Client: A tyrosine sits on a helix at this site on ArsR, a transcription regulator from Thermotogota, and the site also includes a run of acidic side chains. I have a nanobody designed against it.

Target: MIIIKENIKEHDYYVDIAEFFSAFADPTRLKILHVLLDGEKCVQKISTLLELNQSTCSHQLKLLKQYKLVKARREGKFIRYSLDDEHIEKIIKIGDEHVKGDD

Starting nanobody: QVQLQESGGGLVQAGGSLRLSCAASGFTVEYYRMGWYRQAPGKEREFVAAIYPNGPTYYADSVKGRFTISRDNAKNTVYLQMNSLKPEDTAVYYCAARKFLDESYSYYWGQGTQVTVSS

Folding the sequences together gives this model.
Amino acid sequence: MIIIKENIKEHDYYVDIAEFFSAFADPTRLKILHVLLDGEKCVQKISTLLELNQSTCSHQLKLLKQYKLVKARREGKFIRYSLDDEHIEKIIKIGDEHVKGDD
Amino acid sequence: QVQLQESGGGLVQAGGSLRLSCAASGFTVEYYRMGWYRQAPGKEREFVAAIYPNGPTYYADSVKGRFTISRDNAKNTVYLQMNSLKPEDTAVYYCAARKFLDESYSYYWGQGTQVTVSS
Repeated sequence: MIIIKENIKEHDYYVDIAEFFSAFADPTRLKILHVLLDGEKCVQKISTLLELNQSTCSHQLKLLKQYKLVKARREGKFIRYSLDDEHIEKIIKIGDEHVKGDD
Repeated sequence: QVQLQESGGGLVQAGGSLRLSCAASGFTVEYYRMGWYRQAPGKEREFVAAIYPNGPTYYADSVKGRFTISRDNAKNTVYLQMNSLKPEDTAVYYCAARKFLDESYSYYWGQGTQVTVSS
């Protein structure tokens, strides 16, 4: 039942990658991603570090998870978030290098 | 066991409206990139609309302002509201599903529903 067409694949790819990059385009989400560079954290810790109320922080983490920028791990009653993989970490660091102009 | 079933196609006069439905089973539409595509006789299948996880929507230029994609997660169903229909919208409309960031672009397709717009 699965049919893949070349022209459909090309169009979908560019929309997908645009949507992926758009997920980084928010200051609050970028702050959350930077906080996670050194390890996983629960919502309460992230909220405290960034001076966000917990509902705002939780909402942003849910968005990041749906776009696969972060992943969640259940630990008892708590949920811990981390960067989804090495690619997310590399994108953040490359963006920082470019913006800071360190060449 | 993944199934997509379109409904709501038919014959309509230019300027009219139709609502297409795509009922999904075997997966959760909220977590998939859901889309509508169409194919007119003698033409390649073309993108019409998509809805992404968390709700962002995208449209082909030819349908912007006239068509609206939406979903009802409780019914596991995706819709295409088609307003101000034109004869050039005449096509078989297909519901399509795939995971977001799926490098293989493995789509699940419905069987299609015919939309015919008469002048």

Consultant: That tyrosine is the target's Y67, and the acids are its D12, D16 and E19, numbering each chain sequentially with no antibody scheme. The nanobody's R33 and R98 form salt bridges with D12 and D16, while its CDR2 and CDR3 loops both reach Y67. Every structure and outcome here is a computational prediction, and none comes from an assay.

Client: The nanobody's P53, in CDR2, grazes the target's Y67, and its Y108, in CDR3, has no steady partner. Tighter or looser after P53->N + Y108->M?

Consultant: Looser, by prediction, so the starting design remains our reference, the best so far, on which each variant is built. The variant has no reliable pose, so contacts cannot explain the loss or assign it to either change.

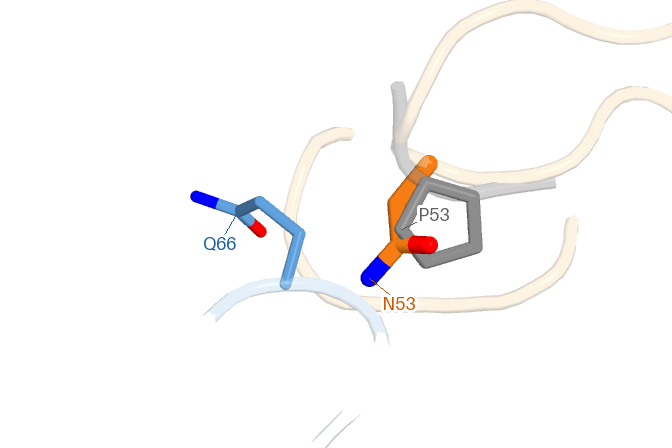
P53->N laid onto the reference pose near Q66, with the old side chain gray, the new one orange and target residues blue. Dashes in these pictures mark polar contacts in a single prediction; the discussion ignores those that don't recur across predictions.

Client: P56 in CDR2 rests against the target's E19. Should I prioritize P56->I?

Consultant: No particular reason to; predicted binding is about the same. Isoleucine rests against E19 too, so the larger hydrocarbon apparently finds nothing extra.

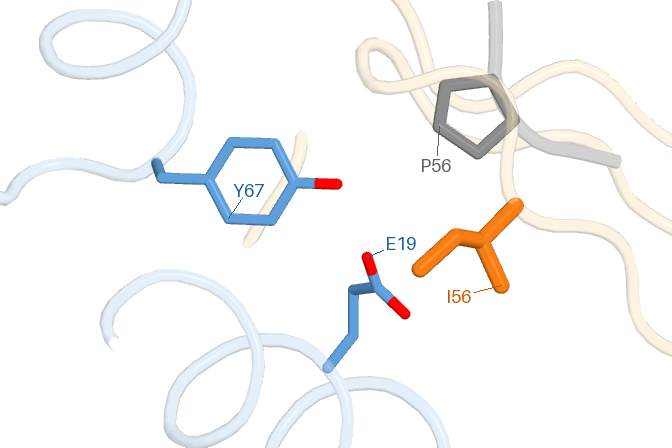
P56->I beside the target's E19 and Y67.

Client: Y52 in CDR2 lies against the target's V15, D16 and E19 and hydrogen-bonds to D16. Does Y52->H + P56->M, which also replaces that proline beside E19, make a better or a worse binder?

Consultant: A worse one, as modelled. No dependable pose emerges. Losing the tyrosine's contacts is a plausible cause, but methionine could contribute.

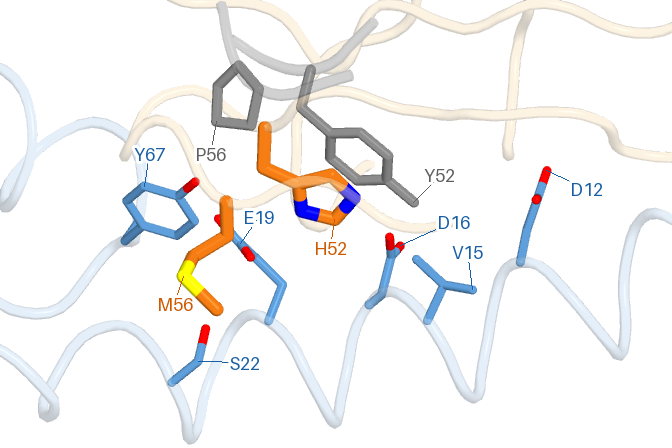
Y52->H + P56->M with the target's V15, D16, E19 and S22.

Client: N54 in CDR2 touches the target's Y67, and Y107 in CDR3 hydrogen-bonds to its D12. How does N54->D + Y107->N look?

Consultant: Unremarkable, with computed binding little changed. Aspartate stays against Y67, adds a backbone hydrogen bond to it and forms a salt bridge with the target's R29, while N107 has no steady contact. Gain and loss may cancel, or both may be small.

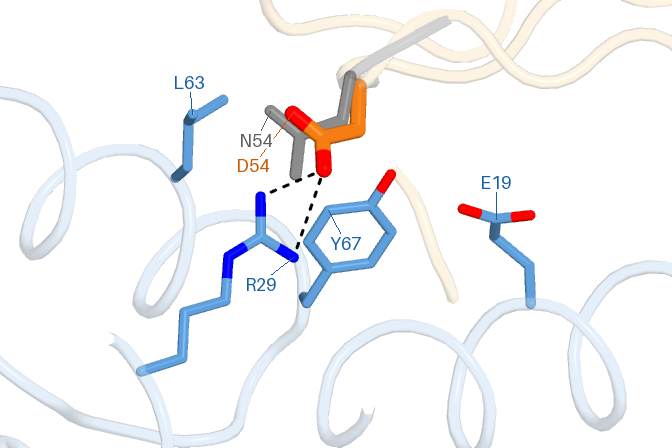
N54->D near the target's R29 and Y67, with the reference laid onto the variant's pose.

Client: F100 in CDR3 sits against the target's D16, E19, F20 and Y67. Tighter or looser after F100->N?

Consultant: Looser is the prediction. There is no trustworthy pose to inspect, but a small polar amide is probably a poor substitute for a hydrophobic group beside the target's aromatic rings.

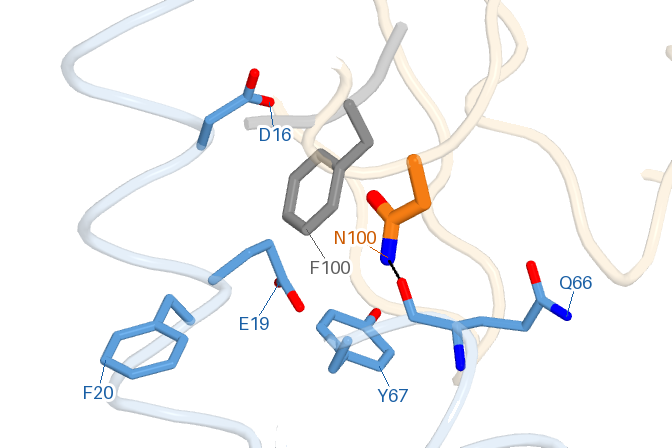
F100->N among the target's D16, E19, F20 and Y67.

Client: Back to the nanobody's N54, which touches only Y67. Should I prioritize N54->L?

Consultant: Yes; predicted binding rises sharply, and this becomes the reference. Leucine reaches the target's A23, R29 and L63 as well as Y67, and its backbone hydrogen-bonds to Y67. It likely fills a largely nonpolar recess that asparagine leaves unused.

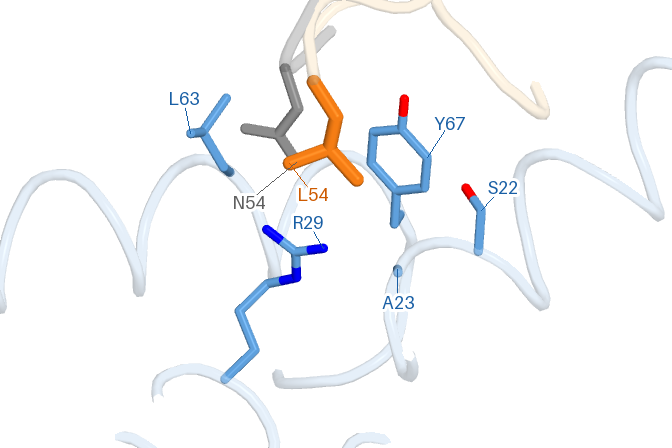
N54->L with the target's A23, R29, L63 and Y67, the earlier binder laid onto the variant's pose.

Client: The nanobody's P56 still leans on E19. Is P56->N a better or a worse binder?

Consultant: A better one in the predictions, so N56 joins L54 in the reference. Asparagine keeps the contact with E19 and hydrogen-bonds to the target's E19 and S22. Its amide can donate hydrogen bonds, which may be what the proline and isoleucine side chains lack here.

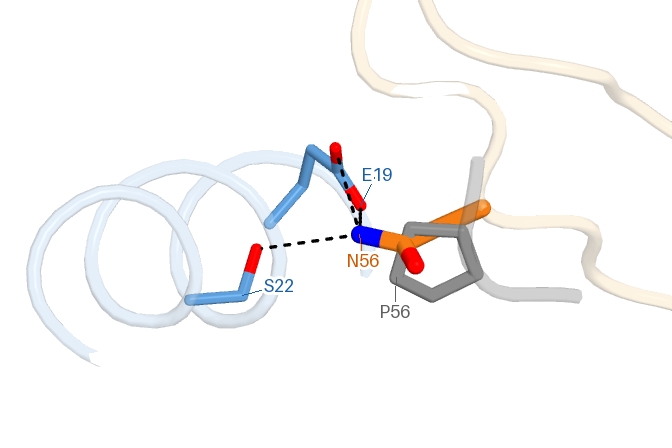
P56->N beside the target's E19 and S22.

Client: Y58 in CDR2 covers the target's V15 and E19 and hydrogen-bonds to E19. How does Y58->K look?

Consultant: Unremarkable; expected binding holds level, and the reference keeps tyrosine. Lysine retains only V15, while the nanobody's L101 picks up the target's F20. A positive charge near an acidic surface may offset the lost hydrogen bond.

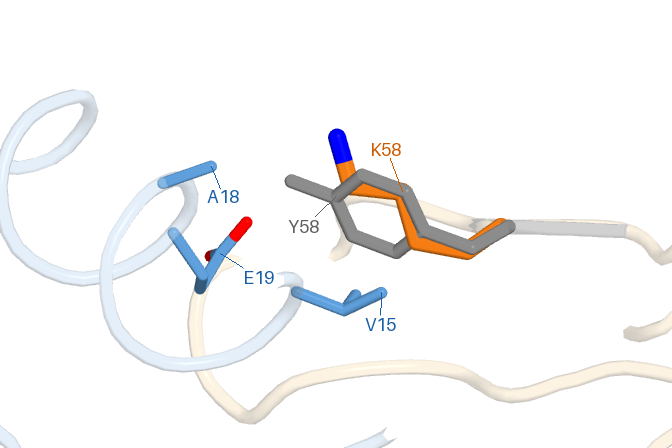
Y58->K with the target's V15, A18 and E19.

Client: Take the same tyrosine over V15 and E19. Tighter or looser after Y58->E?

Consultant: Looser, as computed. Glutamate keeps V15 and hydrogen-bonds to the target's H11, but loses E19. The framework shifts its contacts too: E44 gains a salt bridge with the target's K5, while Y37 lets go of the target's I8 and D12, and F47 of H11. Since lysine is tolerated, the likely trouble is negative charge beside the acidic helix.

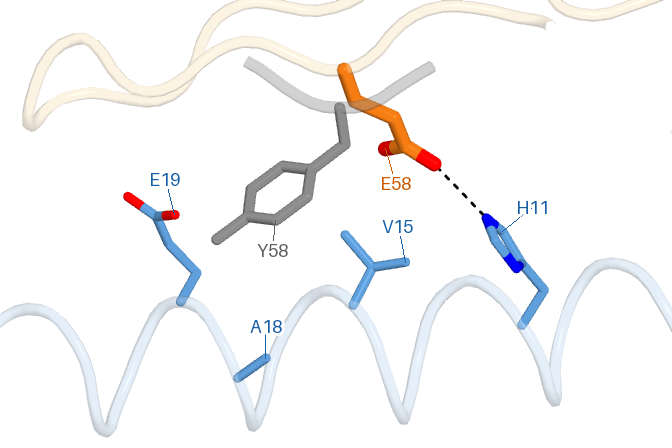
Y58->E with the target's H11, V15 and E19.

Client: In CDR3, F100 contacts D16, E19, F20 and Y67, while Y107 touches the target's I8 and hydrogen-bonds to D12. Should I prioritize F100->I + Y107->T?

Consultant: Yes; modelled binding rises, and both changes enter the reference. Isoleucine settles against the target's Q66 and Y67, and threonine only brushes its K5. The nanobody's L54 trades R29 for S22, Y37 loses its bond to D12, and F47 leaves H11. These contacts do not readily explain the gain, and this variant alone cannot credit either change.

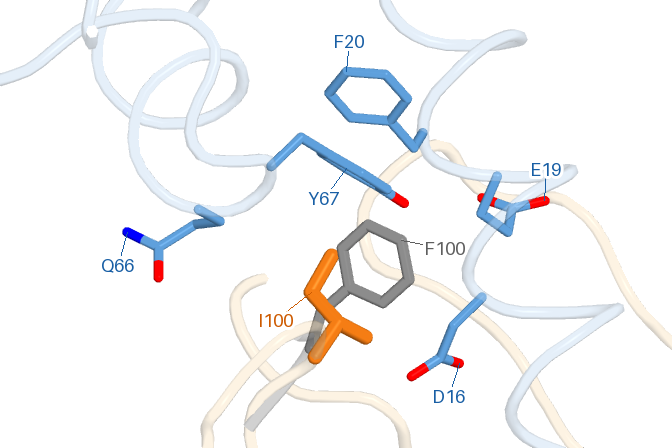
F100->I among the target's F20, Q66 and Y67.

Client: The nanobody's Y52 still lies on V15, D16 and E19, bonded to D16, and L101 in CDR3 now meets the target's D16, F20, Y67 and K68. Better or worse with Y52->F + L101->I?

Consultant: Far worse, by prediction. Phenylalanine keeps V15 and E19 but loses D16, I101 keeps only Y67 and K68, and the neighbouring I100 loses Q66. The missing hydroxyl and isoleucine's different branching may both matter, since both positions withdraw from D16.

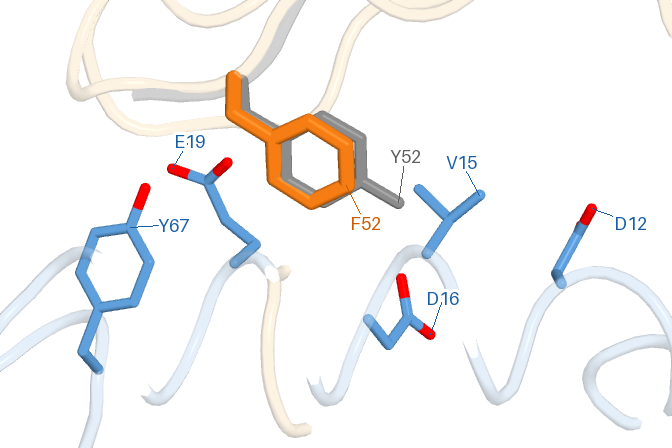
Y52->F against the target's V15, D16 and E19.

Client: How does Y52->E look, replacing that ring and its bond to D16 with nothing else changed?

Consultant: Poor; predicted binding deteriorates. Glutamate touches only the target's E19, bringing like charges together, and the salt bridge to D16 passes from the nanobody's R98 to its R33. Repulsion and the lost ring contacts probably share the blame.

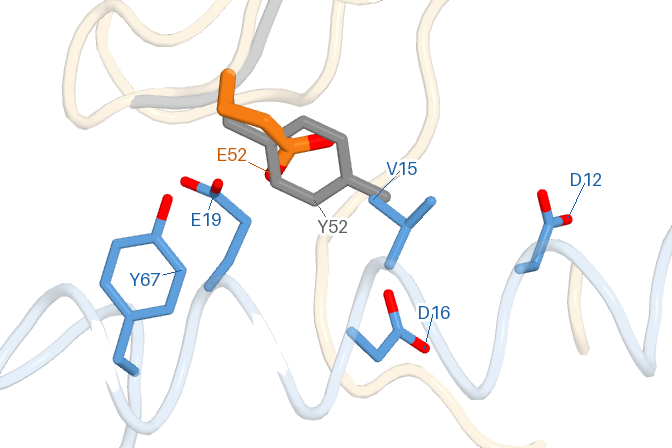
Y52->E near the target's D12, D16 and E19.

Client: Y31 in CDR1 lies along the target's K62, L63 and Q66, and L101 spans its D16, F20, Y67 and K68. Tighter or looser after Y31->L + L101->N?

Consultant: Looser, as modelled. L31 loses L63. N101 stays against Y67 and K68, forming hydrogen bonds with both that involve backbone atoms, but gives up D16 and F20. The new polar bonds seem not to repay the lost packing, though the cost cannot be divided between the changes.

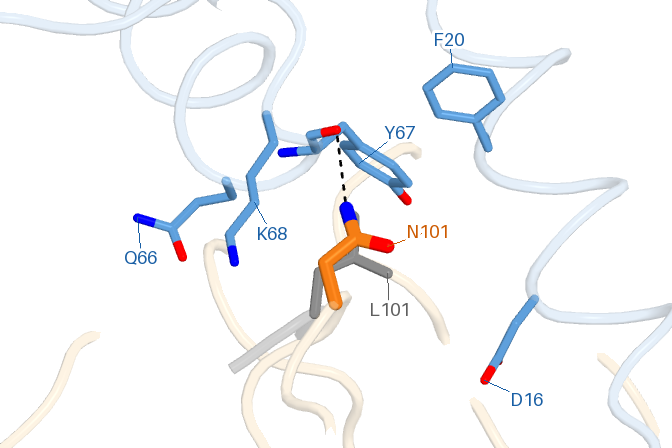
L101->N with the target's D16, F20, Y67 and K68.

Client: The nanobody's I100 rests on Q66 and Y67. Should I prioritize I100->F, restoring the ring while keeping T107?

Consultant: No, deprioritize it; computed binding falls. Phenylalanine regains D16, E19 and F20 alongside Y67. In CDR2, L54 swaps S22 for R29 and L63, and N56 bonds to S22 again. This isolates position 100 and favors isoleucine despite the ring's wider reach. Perhaps the smaller hydrophobic group lets the loops seat better, but the contacts do not show why.

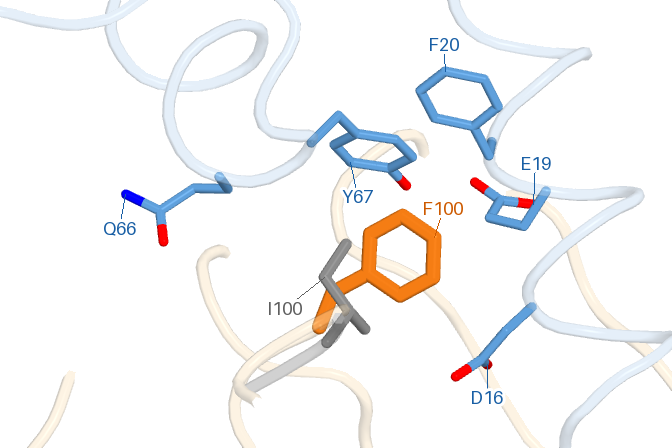
I100->F among the target's D16, E19, F20, Q66 and Y67.

Client: The nanobody's L54 now touches S22, A23 and Y67, with its backbone bonded to Y67, and its Y31 lies on K62, L63 and Q66. Does Y31->F + L54->V make a better or a worse binder?

Consultant: A worse one is expected. F31 keeps the tyrosine's partners and adds the target's H59, whereas valine holds on to Y67 but loses S22 and A23. Valine's shorter reach is the likelier cause, although the pairing leaves that unproven.

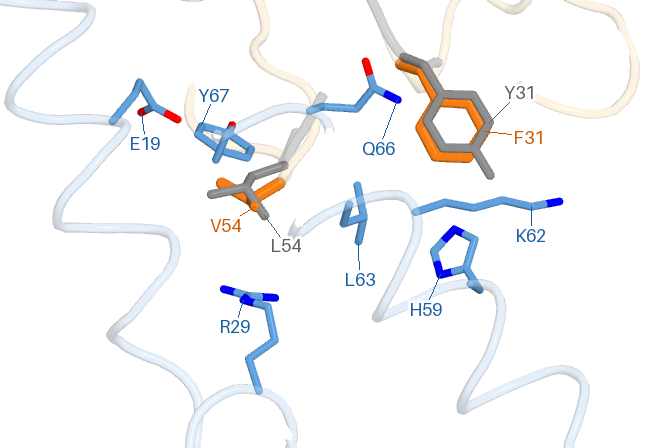
Y31->F + L54->V with the target's H59, K62, L63, Q66 and Y67.

Client: How does Y52->L look, with an aliphatic side chain where the tyrosine meets V15, D16 and E19?

Consultant: Very poor; predicted binding deteriorates steeply. Leucine touches V15 and E19 but misses D16, and the nanobody's L54 loses its backbone bond to Y67. Hydrophobicity alone appears insufficient, and the tyrosine may also help position the rest of CDR2.

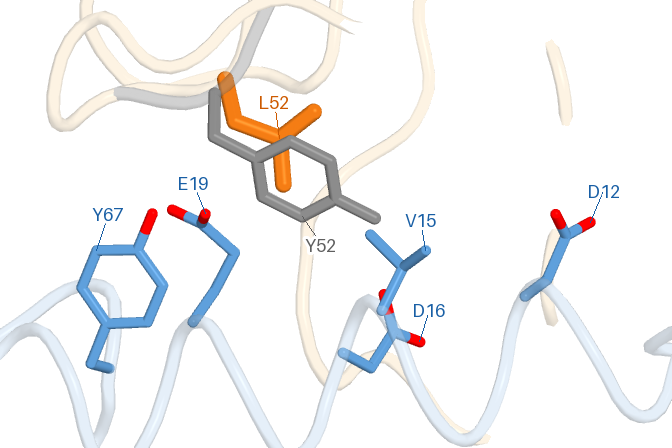
Y52->L beside the target's V15, D16, E19 and Y67.

Client: Y32 in CDR1 has no lasting target contact, while L54 in CDR2 has S22, A23 and Y67. Tighter or looser after Y32->L + L54->I?

Consultant: Looser, in the prediction. Isoleucine keeps S22, Y67 and the backbone bond but misses A23, and L32 still has no steady partner. The nanobody's Y31 gains a hydrogen bond to H59, and its R33 loses the salt bridge to D12. Branching next to the backbone may suit position 54 less well, as with valine, or L32 may disturb its neighbours.

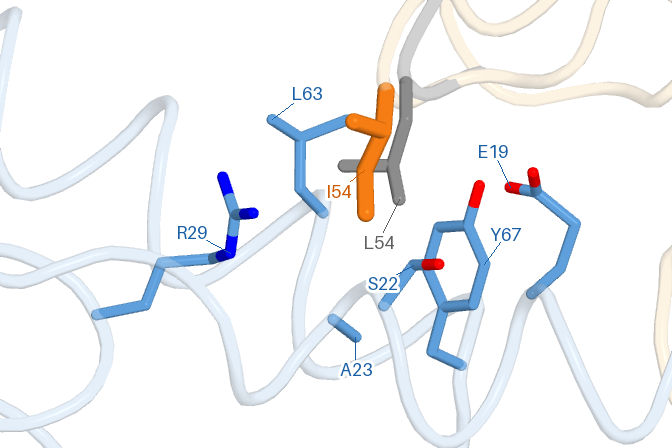
L54->I near the target's S22, A23 and Y67.

Client: Should I prioritize L54->E, putting an acid where leucine meets S22, A23 and Y67?

Consultant: No; modelled binding falls a long way. Glutamate keeps the backbone bond and forms a salt bridge with the target's R29, but it loses leucine's packing and comes close to the target's E19. The aspartate variant also reaches R29 without a net gain, so that salt bridge seems no substitute for nonpolar packing.

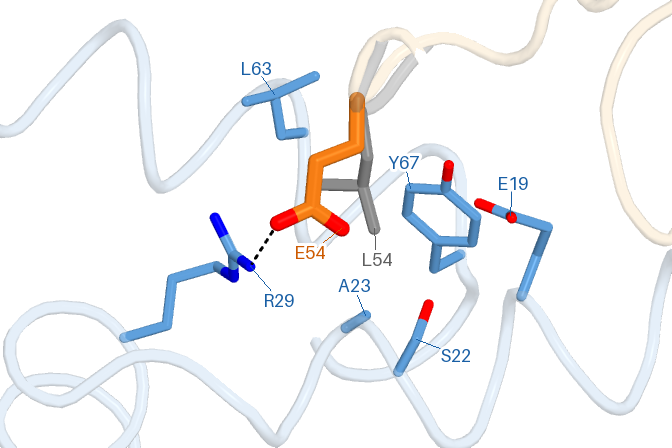
L54->E with the target's E19, R29 and Y67.

Client: Y52->G removes the side chain that lies on V15, D16 and E19 altogether. A better or a worse binder?

Consultant: A far worse one, as computed. Glycine scarcely reaches E19 and Y67. The nanobody's R33 gains contact with V15, but L54 loses its backbone bond to Y67 and N56 no longer rests on E19. That again suggests the tyrosine supports its loop neighbours.

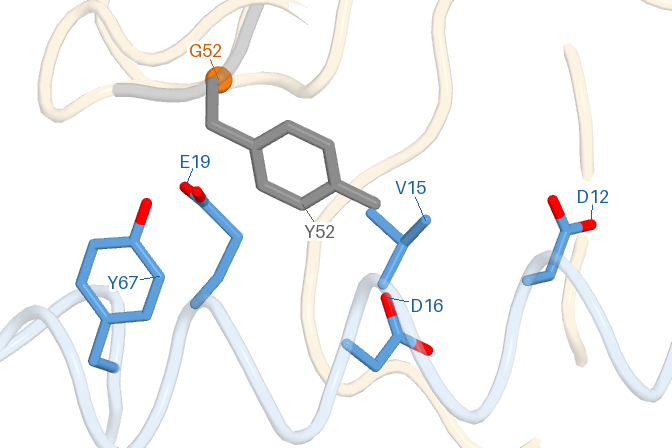
Y52->G near the target's V15, D16, E19 and Y67.

Client: Which design comes out best overall?

Consultant: The reference carrying N54->L + P56->N + F100->I + Y107->T. It is predicted to bind far better than the start, with a confidently modelled interface.

Its sequence: QVQLQESGGGLVQAGGSLRLSCAASGFTVEYYRMGWYRQAPGKEREFVAAIYPLGNTYYADSVKGRFTISRDNAKNTVYLQMNSLKPEDTAVYYCAARKILDESYSTYWGQGTQVTVSS

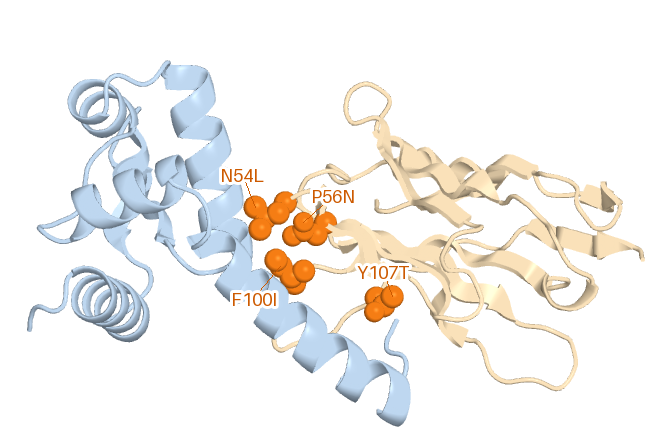
The whole final complex, with the target pale blue, the nanobody pale orange and the side chains that differ from the start as orange spheres.

Client: So what does this target want from a binder?

Consultant: The predictions favor hydrophobic side chains around the target's Y67, and hydrogen-bond donors or positive charges along its acidic helix.

Around Y67, the clearest preference is leucine at nanobody position 54, reaching the target's S22 and A23. Isoleucine is favored over phenylalanine at 100, and phenylalanine over asparagine. The nanobody's L101 and Y31 extend the packing to F20 and L63 respectively and seem worth keeping, though the evidence comes only from paired changes.

Along the acids, the predictions favor tyrosine at 52, offering both a ring and a hydrogen bond to D16; every variant replacing it fares worse. Asparagine at 56 bonds to E19, position 58 accepts tyrosine or lysine, and the nanobody's R33 and R98 pair with D12 and D16. T107 has no demonstrated benefit of its own.

They disfavor glutamate at 52, 54 or 58, all near the target's E19. An added salt bridge or a wider spread of contacts is not enough to improve predicted binding here; the side chain's shape and charge also have to suit its surroundings.